Mutations in a minibinder against a bacterial HEPN domain protein

The target was a bacterial HEPN domain-containing protein, with this sequence: MSLSDWLEQGWLVKRRPDRREIRELLGIADRGINDAQAKGISTDTRLILAYNAALQLAIAALAATGYRVLHEAHHYRAIQSLAFTINASADLVDQLDSFRKKRNISDYERAGTVSEHEAEEMLICAKALRETVIVWLKTNHTELV

The starting design was a 70-residue minibinder: MRTLEELAASLPHYLQVLAFNYVKAFRQGQRGNTRRFREALKKVIRESGLPNPEEIVRELDAAQDREARQ

Structure prediction before any mutation:
Amino acid sequence: MSLSDWLEQGWLVKRRPDRREIRELLGIADRGINDAQAKGISTDTRLILAYNAALQLAIAALAATGYRVLHEAHHYRAIQSLAFTINASADLVDQLDSFRKKRNISDYERAGTVSEHEAEEMLICAKALRETVIVWLKTNHTELV
Amino acid sequence: MRTLEELAASLPHYLQVLAFNYVKAFRQGQRGNTRRFREALKKVIRESGLPNPEEIVRELDAAQDREARQ
């Protein structure tokens, strides 16, 4: 499947890339990564903040290609879209999807189920993704950075 | 002595996109993109809490130097 197939299915809309929007999404991700490193926050909160930063980075890469995700499954689709934007491996996409599921559990039913190791892995993953998206934008969408 | 590709594949999944883009740019002779991806990769290796991050960086540099001489 391709992004144009997703557009045809109604899962995406086309939107002209906008440099200010990209910078805002990257800024939200940077604040989330920074906040995830704060002292005194719970491991659940650290995971959530780092995960949301990774989500914003996926949304930013997708927006740079001219698409936005629709509907309530937008987390899943934003993460899956990394395969078509930055050429993310299936293993990275699966790792991010696993964190998406862990974040959902932490929000509603099992506070305190996130280990410190898992929260740190999510944070490192968000930092790596941030660097990847920045270089990818500078390489493939120079006008938007 | 591992190749750049073998070293890239040995890294955690969250580093592999940077690492494979680095290897790809290097093999295509894209000097600017090689530098950008290599420096981004090194930065995350150093920030990731991996054991012996400077040894990983040294191995990457040595592998690139060996492949450049071939």

The site was mostly helical. It ran along the target from Glu121 to Thr139, mixing nonpolar side chains with polar and charged ones, and took in a neighbouring patch around Ile86 and Leu92. The binder faced it with its second and third helices. All structures and changes in binding described here came from computational prediction, and none was measured. Each step made one mutation in the incumbent, meaning the best design so far.

The first step changed binder asparagine 33 to leucine. In silico, the variant's affinity declined relative to the incumbent. Asn33, in the third helix, had rested against target Thr139 and formed a hydrogen bond with it. Leucine's side chain cannot make that bond, but the variant could not be placed reliably on the target, so the cause remained uncertain.

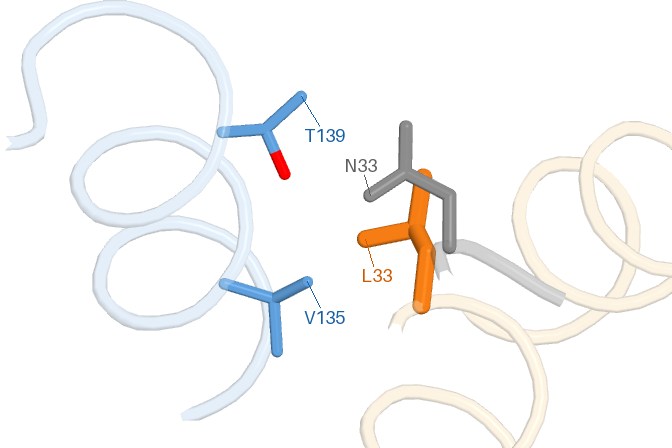
Asparagine 33 to leucine near target Val135 and Thr139, with the old side chain in gray, the new one in orange and target residues in blue. These views use one predicted model apiece and draw its polar contacts as dashes; some don't hold up in repeat predictions, and the text doesn't count them.

Changing binder leucine 18 to phenylalanine yielded a design predicted to grip the target less firmly than the incumbent. Leu18, in the second helix, had lain against target Glu131 and Thr132. No dependable bound arrangement emerged for the variant, although a rigid aromatic ring may have been a poor fit for the space that leucine filled.

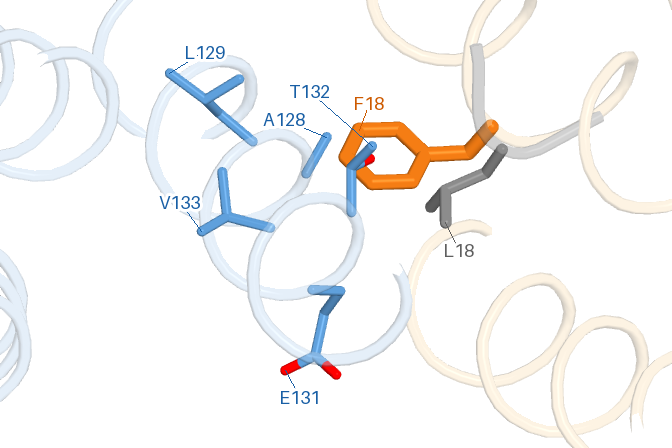
Leucine 18 to phenylalanine, laid onto the earlier design's pose, with target Ala128, Leu129, Glu131 and Thr132.

Next, binder asparagine 33 went to proline, and the variant won on predicted affinity against the incumbent. Pro33 still touched target Thr139, without the hydrogen bond, which was therefore dispensable. Elsewhere, binder Arg36 gained a contact with target Lys138, while binder Ser48 lost one with target Ile124. Proline restricts the backbone and is often tolerated near the beginning of a helix, so it may have steadied the third helix in a way that leucine could not. Pro33 was carried forward.

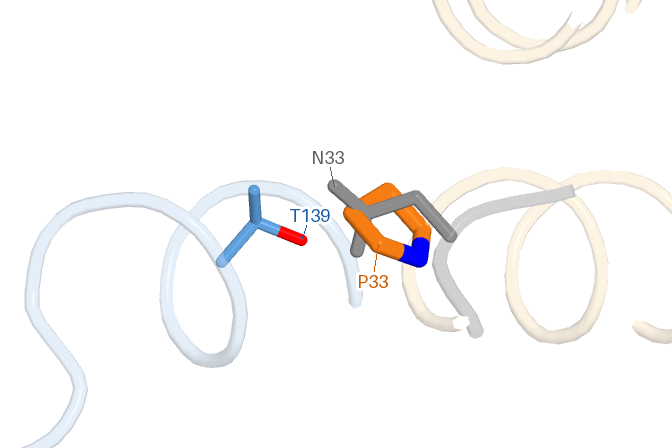
Asparagine 33 to proline beside target Thr139.

With binder glutamate 47 changed to aspartate, computed affinity was on par with the incumbent. Glu47 had only grazed target Ile124 and Lys127, and the shorter Asp47 just brushed Ile124. Trimming a peripheral side chain while keeping its charge probably disturbed little. The incumbent kept Glu47.

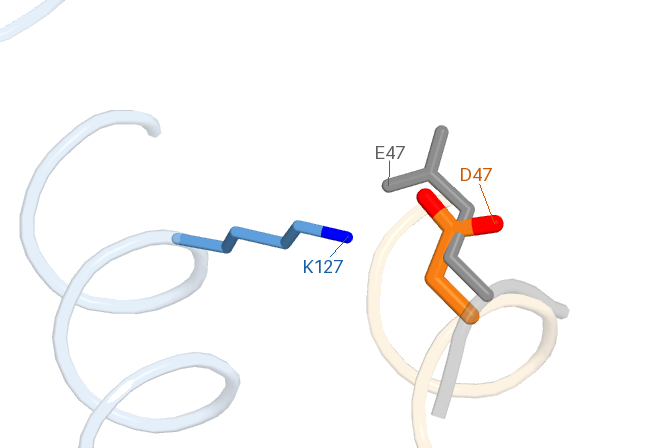
Glutamate 47 to aspartate near target Lys127.

Mutating binder phenylalanine 37 to methionine loosened the modelled grip compared with the incumbent. Phe37 had pressed against target Val135, whereas the methionine variant's position on the target was uncertain. Both side chains are nonpolar, which suggested that the ring's shape and rigidity mattered as well as its hydrophobicity.

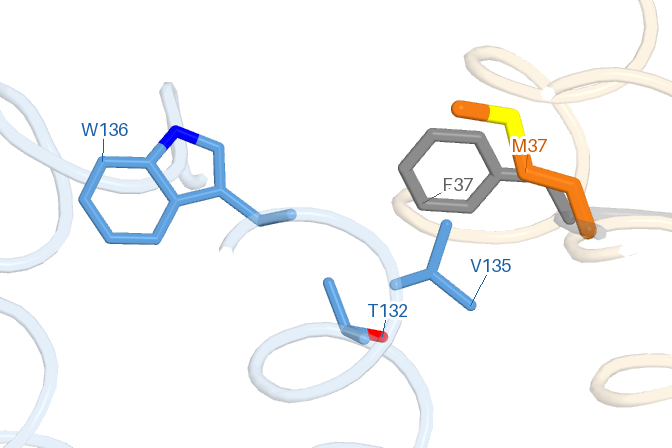
Phenylalanine 37 to methionine with target Thr132, Val135 and Trp136.

The following step took binder alanine 40 to isoleucine, and the variant lost heavily to the incumbent on predicted affinity. Ala40 had made only glancing contact with target Glu131 and Val135, and no trustworthy complex was obtained with isoleucine. Light contact need not mean spare room: alanine may have sat where the helices approached too closely for a branched side chain.

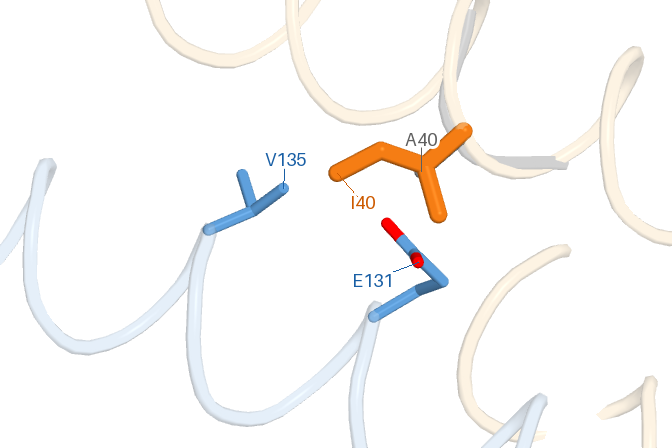
Alanine 40 to isoleucine, laid onto the earlier design's pose, with target Glu131 and Val135.

When binder leucine 18 was changed to lysine, affinity in silico fell far below the incumbent's. Leucine's neighbours had been target Glu131 and Thr132, so a positive charge might have seemed a natural partner for the glutamate. The variant, however, had no reliable placement. Glutamate and threonine also present nonpolar carbon atoms, and covering these with leucine was probably more favorable than partly burying a charge.

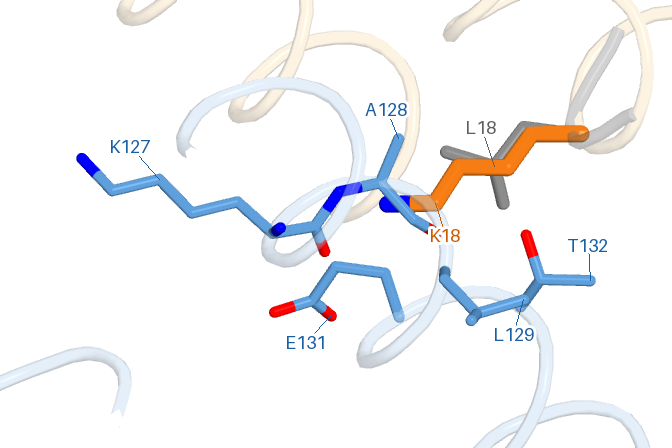
Leucine 18 to lysine, laid onto the earlier design's pose, with target residues including Ala128, Glu131 and Thr132.

Changing binder leucine 18 to arginine gave a design expected to hold the target much less firmly than the incumbent. The complex was too uncertain to show what replaced leucine's contacts with target Glu131 and Thr132. Together with the lysine result, this suggested that a long, charged side chain was unsuited to the position, even with an opposite charge nearby.

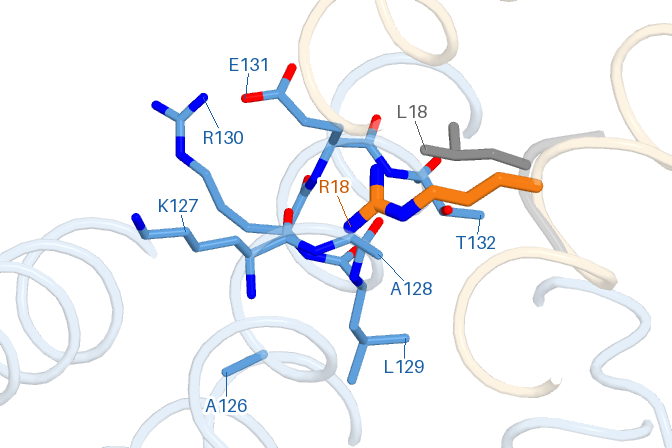
Leucine 18 to arginine, laid onto the earlier design's pose, with target Ala126 through Thr132.

Binder valine 44 was then mutated to tyrosine, and the variant lost to the incumbent on computed affinity by a wide margin. Val44 had sat against target Ala128 and Glu131. The tyrosine variant could not be positioned with confidence. A plausible reading was that compact valine let the third helix lie close over the small alanine, while a large ring held the surfaces apart.

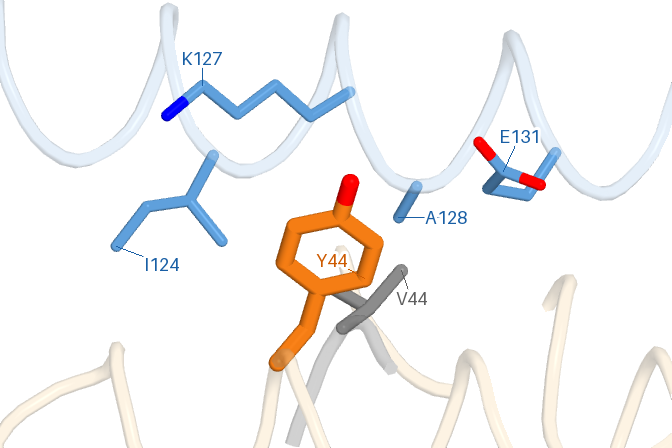
Valine 44 to tyrosine with target Ile124, Lys127, Ala128 and Glu131.

With binder arginine 36 changed to aspartate, predicted affinity improved greatly over the incumbent. Arg36 had touched target Val135 and Lys138 and formed a hydrogen bond with Thr139. Asp36 kept only the Val135 contact, while binder Tyr14 gained one with target Glu121. Fewer contacts at the mutated position thus accompanied a better result. Replacing a positive charge near target Lys138 with a negative one may have relieved repulsion, although no salt bridge appeared. Asp36 joined Pro33 in the incumbent.

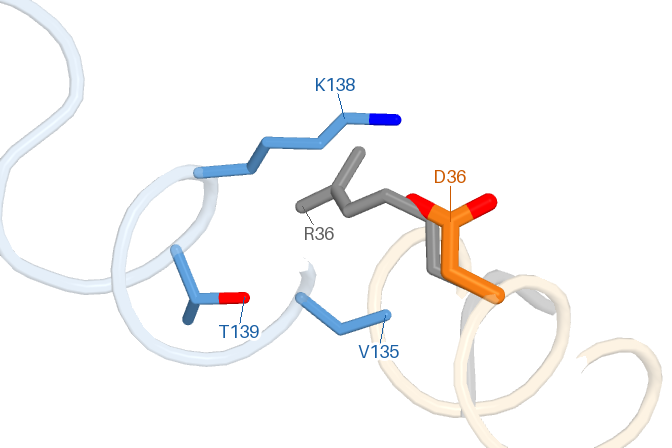
Arginine 36 to aspartate with target Val135, Lys138 and Thr139.

Mutating binder valine 17 to isoleucine produced a much weaker modelled grip than the incumbent's. Val17 had nestled among target Ile86, Leu92, Ala128, Leu129 and Thr132. Ile17 reached only Leu92 and Thr132, and binder Pro33 lost touch with target Thr139. This largely nonpolar pocket seemed to be full already, so that one extra carbon may have kept the side chain from settling in.

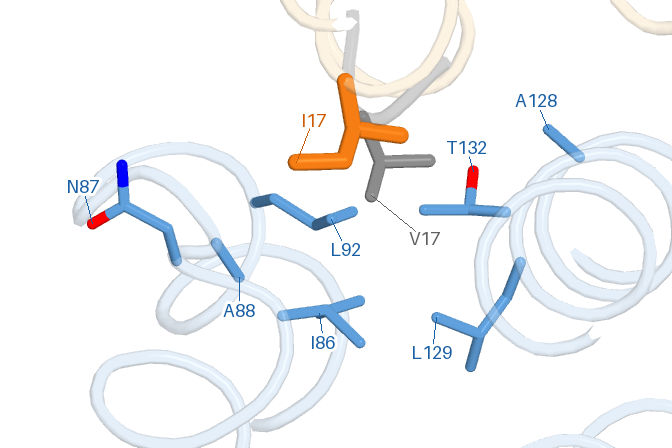
Valine 17 to isoleucine among target residues including Ile86, Leu92, Ala128, Leu129 and Thr132.

The next mutation, binder valine 17 to leucine, left the variant far behind the incumbent on predicted affinity. Leu17 also kept target Leu92 and Thr132 while giving up Ile86, Ala128 and Leu129. Leucine and isoleucine branch differently but are the same size, so their shared result pointed to excess bulk as the likely problem.

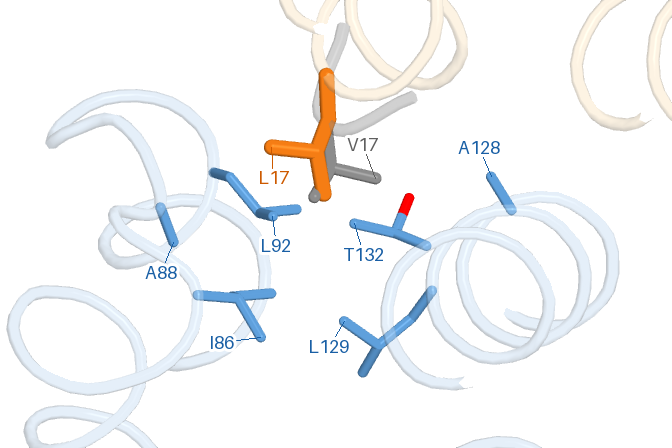
Valine 17 to leucine among target Ile86, Ala88, Leu92, Ala128, Leu129 and Thr132.

When binder leucine 18 went to alanine, computed affinity declined steeply relative to the incumbent. Leu18 had by then been touching target Ala128, Glu131 and Thr132, and the alanine variant gave no credible bound structure. A methyl group probably left too much of that surface uncovered. Across the replacements tried here, a medium-sized aliphatic side chain appeared to fit best.

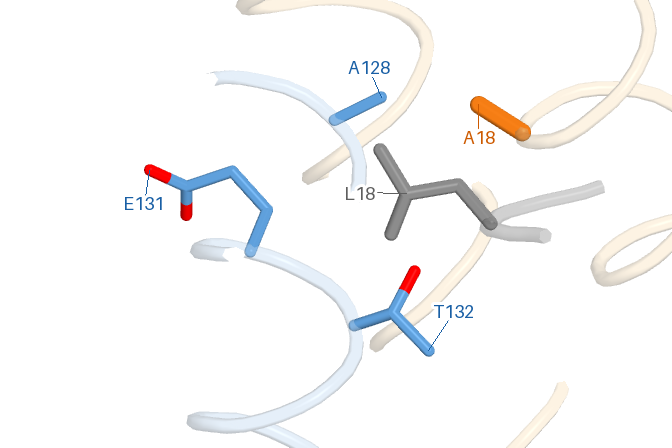
Leucine 18 to alanine with target Ala128, Glu131 and Thr132.

Changing binder tyrosine 14 to alanine yielded a design predicted to grip more firmly than the incumbent. Tyr14 had contacted target Glu121, Ile124 and Cys125. Ala14 retained Ile124 and Cys125, and binder Val44 gained a contact with target Lys127. The ring was evidently unnecessary for reaching that nonpolar patch, and removing it may have let the helices seat more comfortably. Ala14 was carried forward with Pro33 and Asp36.

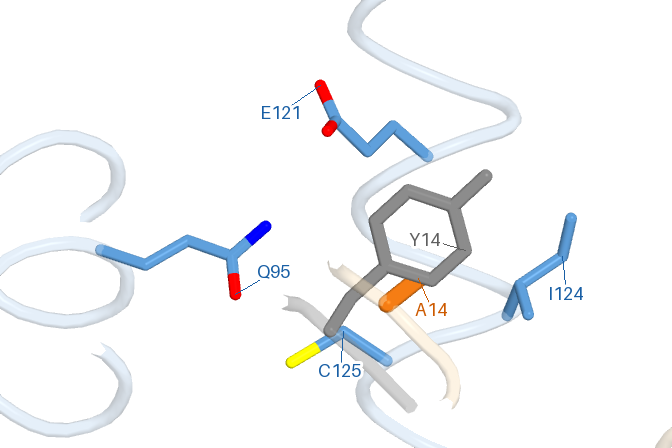
Tyrosine 14 to alanine with target Gln95, Glu121, Ile124 and Cys125.

Binder aspartate 36 was next changed to glutamate, and the variant lost badly to the incumbent on modelled affinity. Glu36 kept the contact with target Val135 and added a salt bridge to Lys138, while binder Val44 parted from target Lys127. These contacts did not readily explain so large a drop. An exposed salt bridge can contribute little, and the result suggested that short length mattered here along with charge.

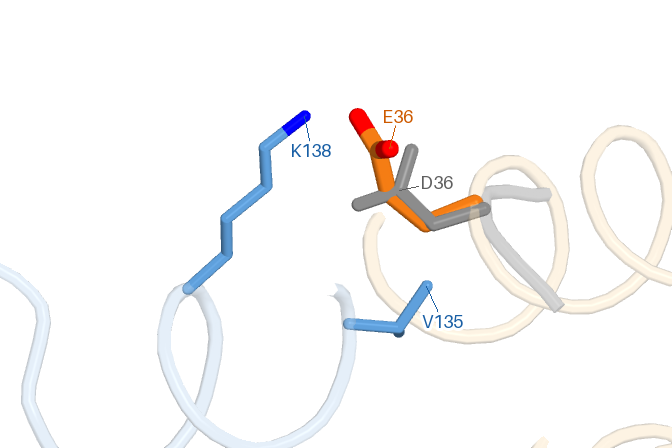
Aspartate 36 to glutamate with target Val135 and Lys138.

With binder serine 48 changed to methionine, affinity in silico dropped far below the incumbent's. Ser48 was by this stage back against target Ile124, and Met48 touched the same residue. However, binder Leu15 lost its own contact with Ile124, and binder Val44 lost target Lys127. The longer side chain may have crowded its neighbours away from the target.

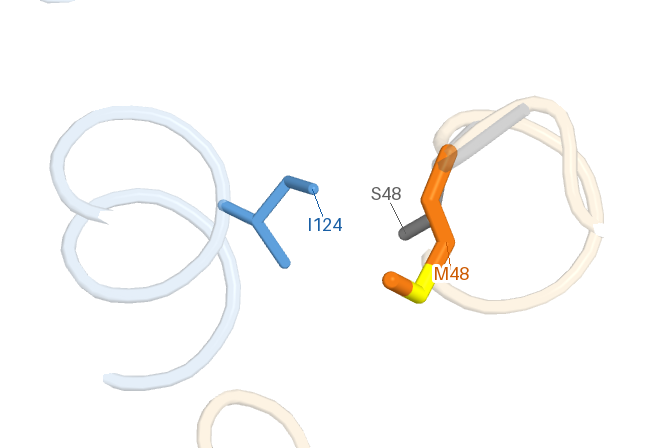
Serine 48 to methionine beside target Ile124.

The best design overall combined tyrosine 14 to alanine, asparagine 33 to proline and arginine 36 to aspartate. Its predicted binding ranked far above that of the start, and its interface was modelled with confidence. Its sequence was: MRTLEELAASLPHALQVLAFNYVKAFRQGQRGPTRDFREALKKVIRESGLPNPEEIVRELDAAQDREARQ

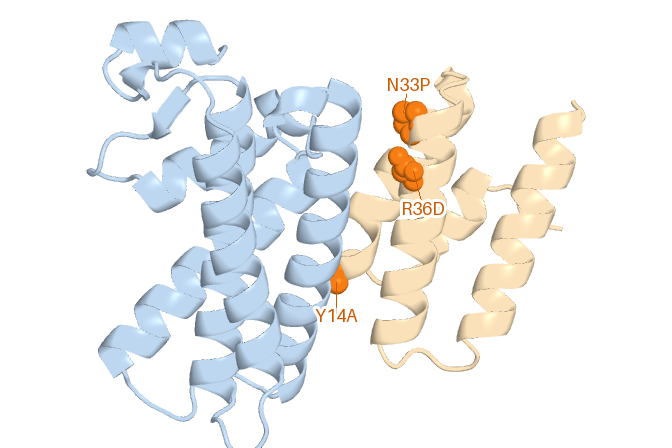
The whole final complex, with the target in pale blue, the binder in pale orange and the side chains that differ from the start as orange spheres.

For this target, the predictions favored a closely fitted, mostly nonpolar face spread over two binder helices. On the second helix, that meant a small Ala14 against target Ile124 and Cys125, Leu15 against Ile124, a compact Val17 between Leu92, Ala128 and Thr132, and an aliphatic Leu18 over Ala128, Glu131 and Thr132. On the third, it meant an aromatic Phe37 against target Thr132 and Val135, with modest side chains at binder Ala40, Val44 and Ser48. Binder Lys43 formed a salt bridge with target Glu131 but also lay near the like charge of Arg130, and its contribution went untested.

Toward the Thr139 end of the target site, the predictions preferred proline at binder position 33 and the short, acidic aspartate at 36 over arginine or glutamate. They disfavored extra bulk at binder positions 17, 40, 44 and 48, methionine at 37, and a positive charge, an aromatic ring or a very small side chain at 18. On the whole, they rewarded side chains that fitted the available space more than those that supplied a hydrogen bond or salt bridge.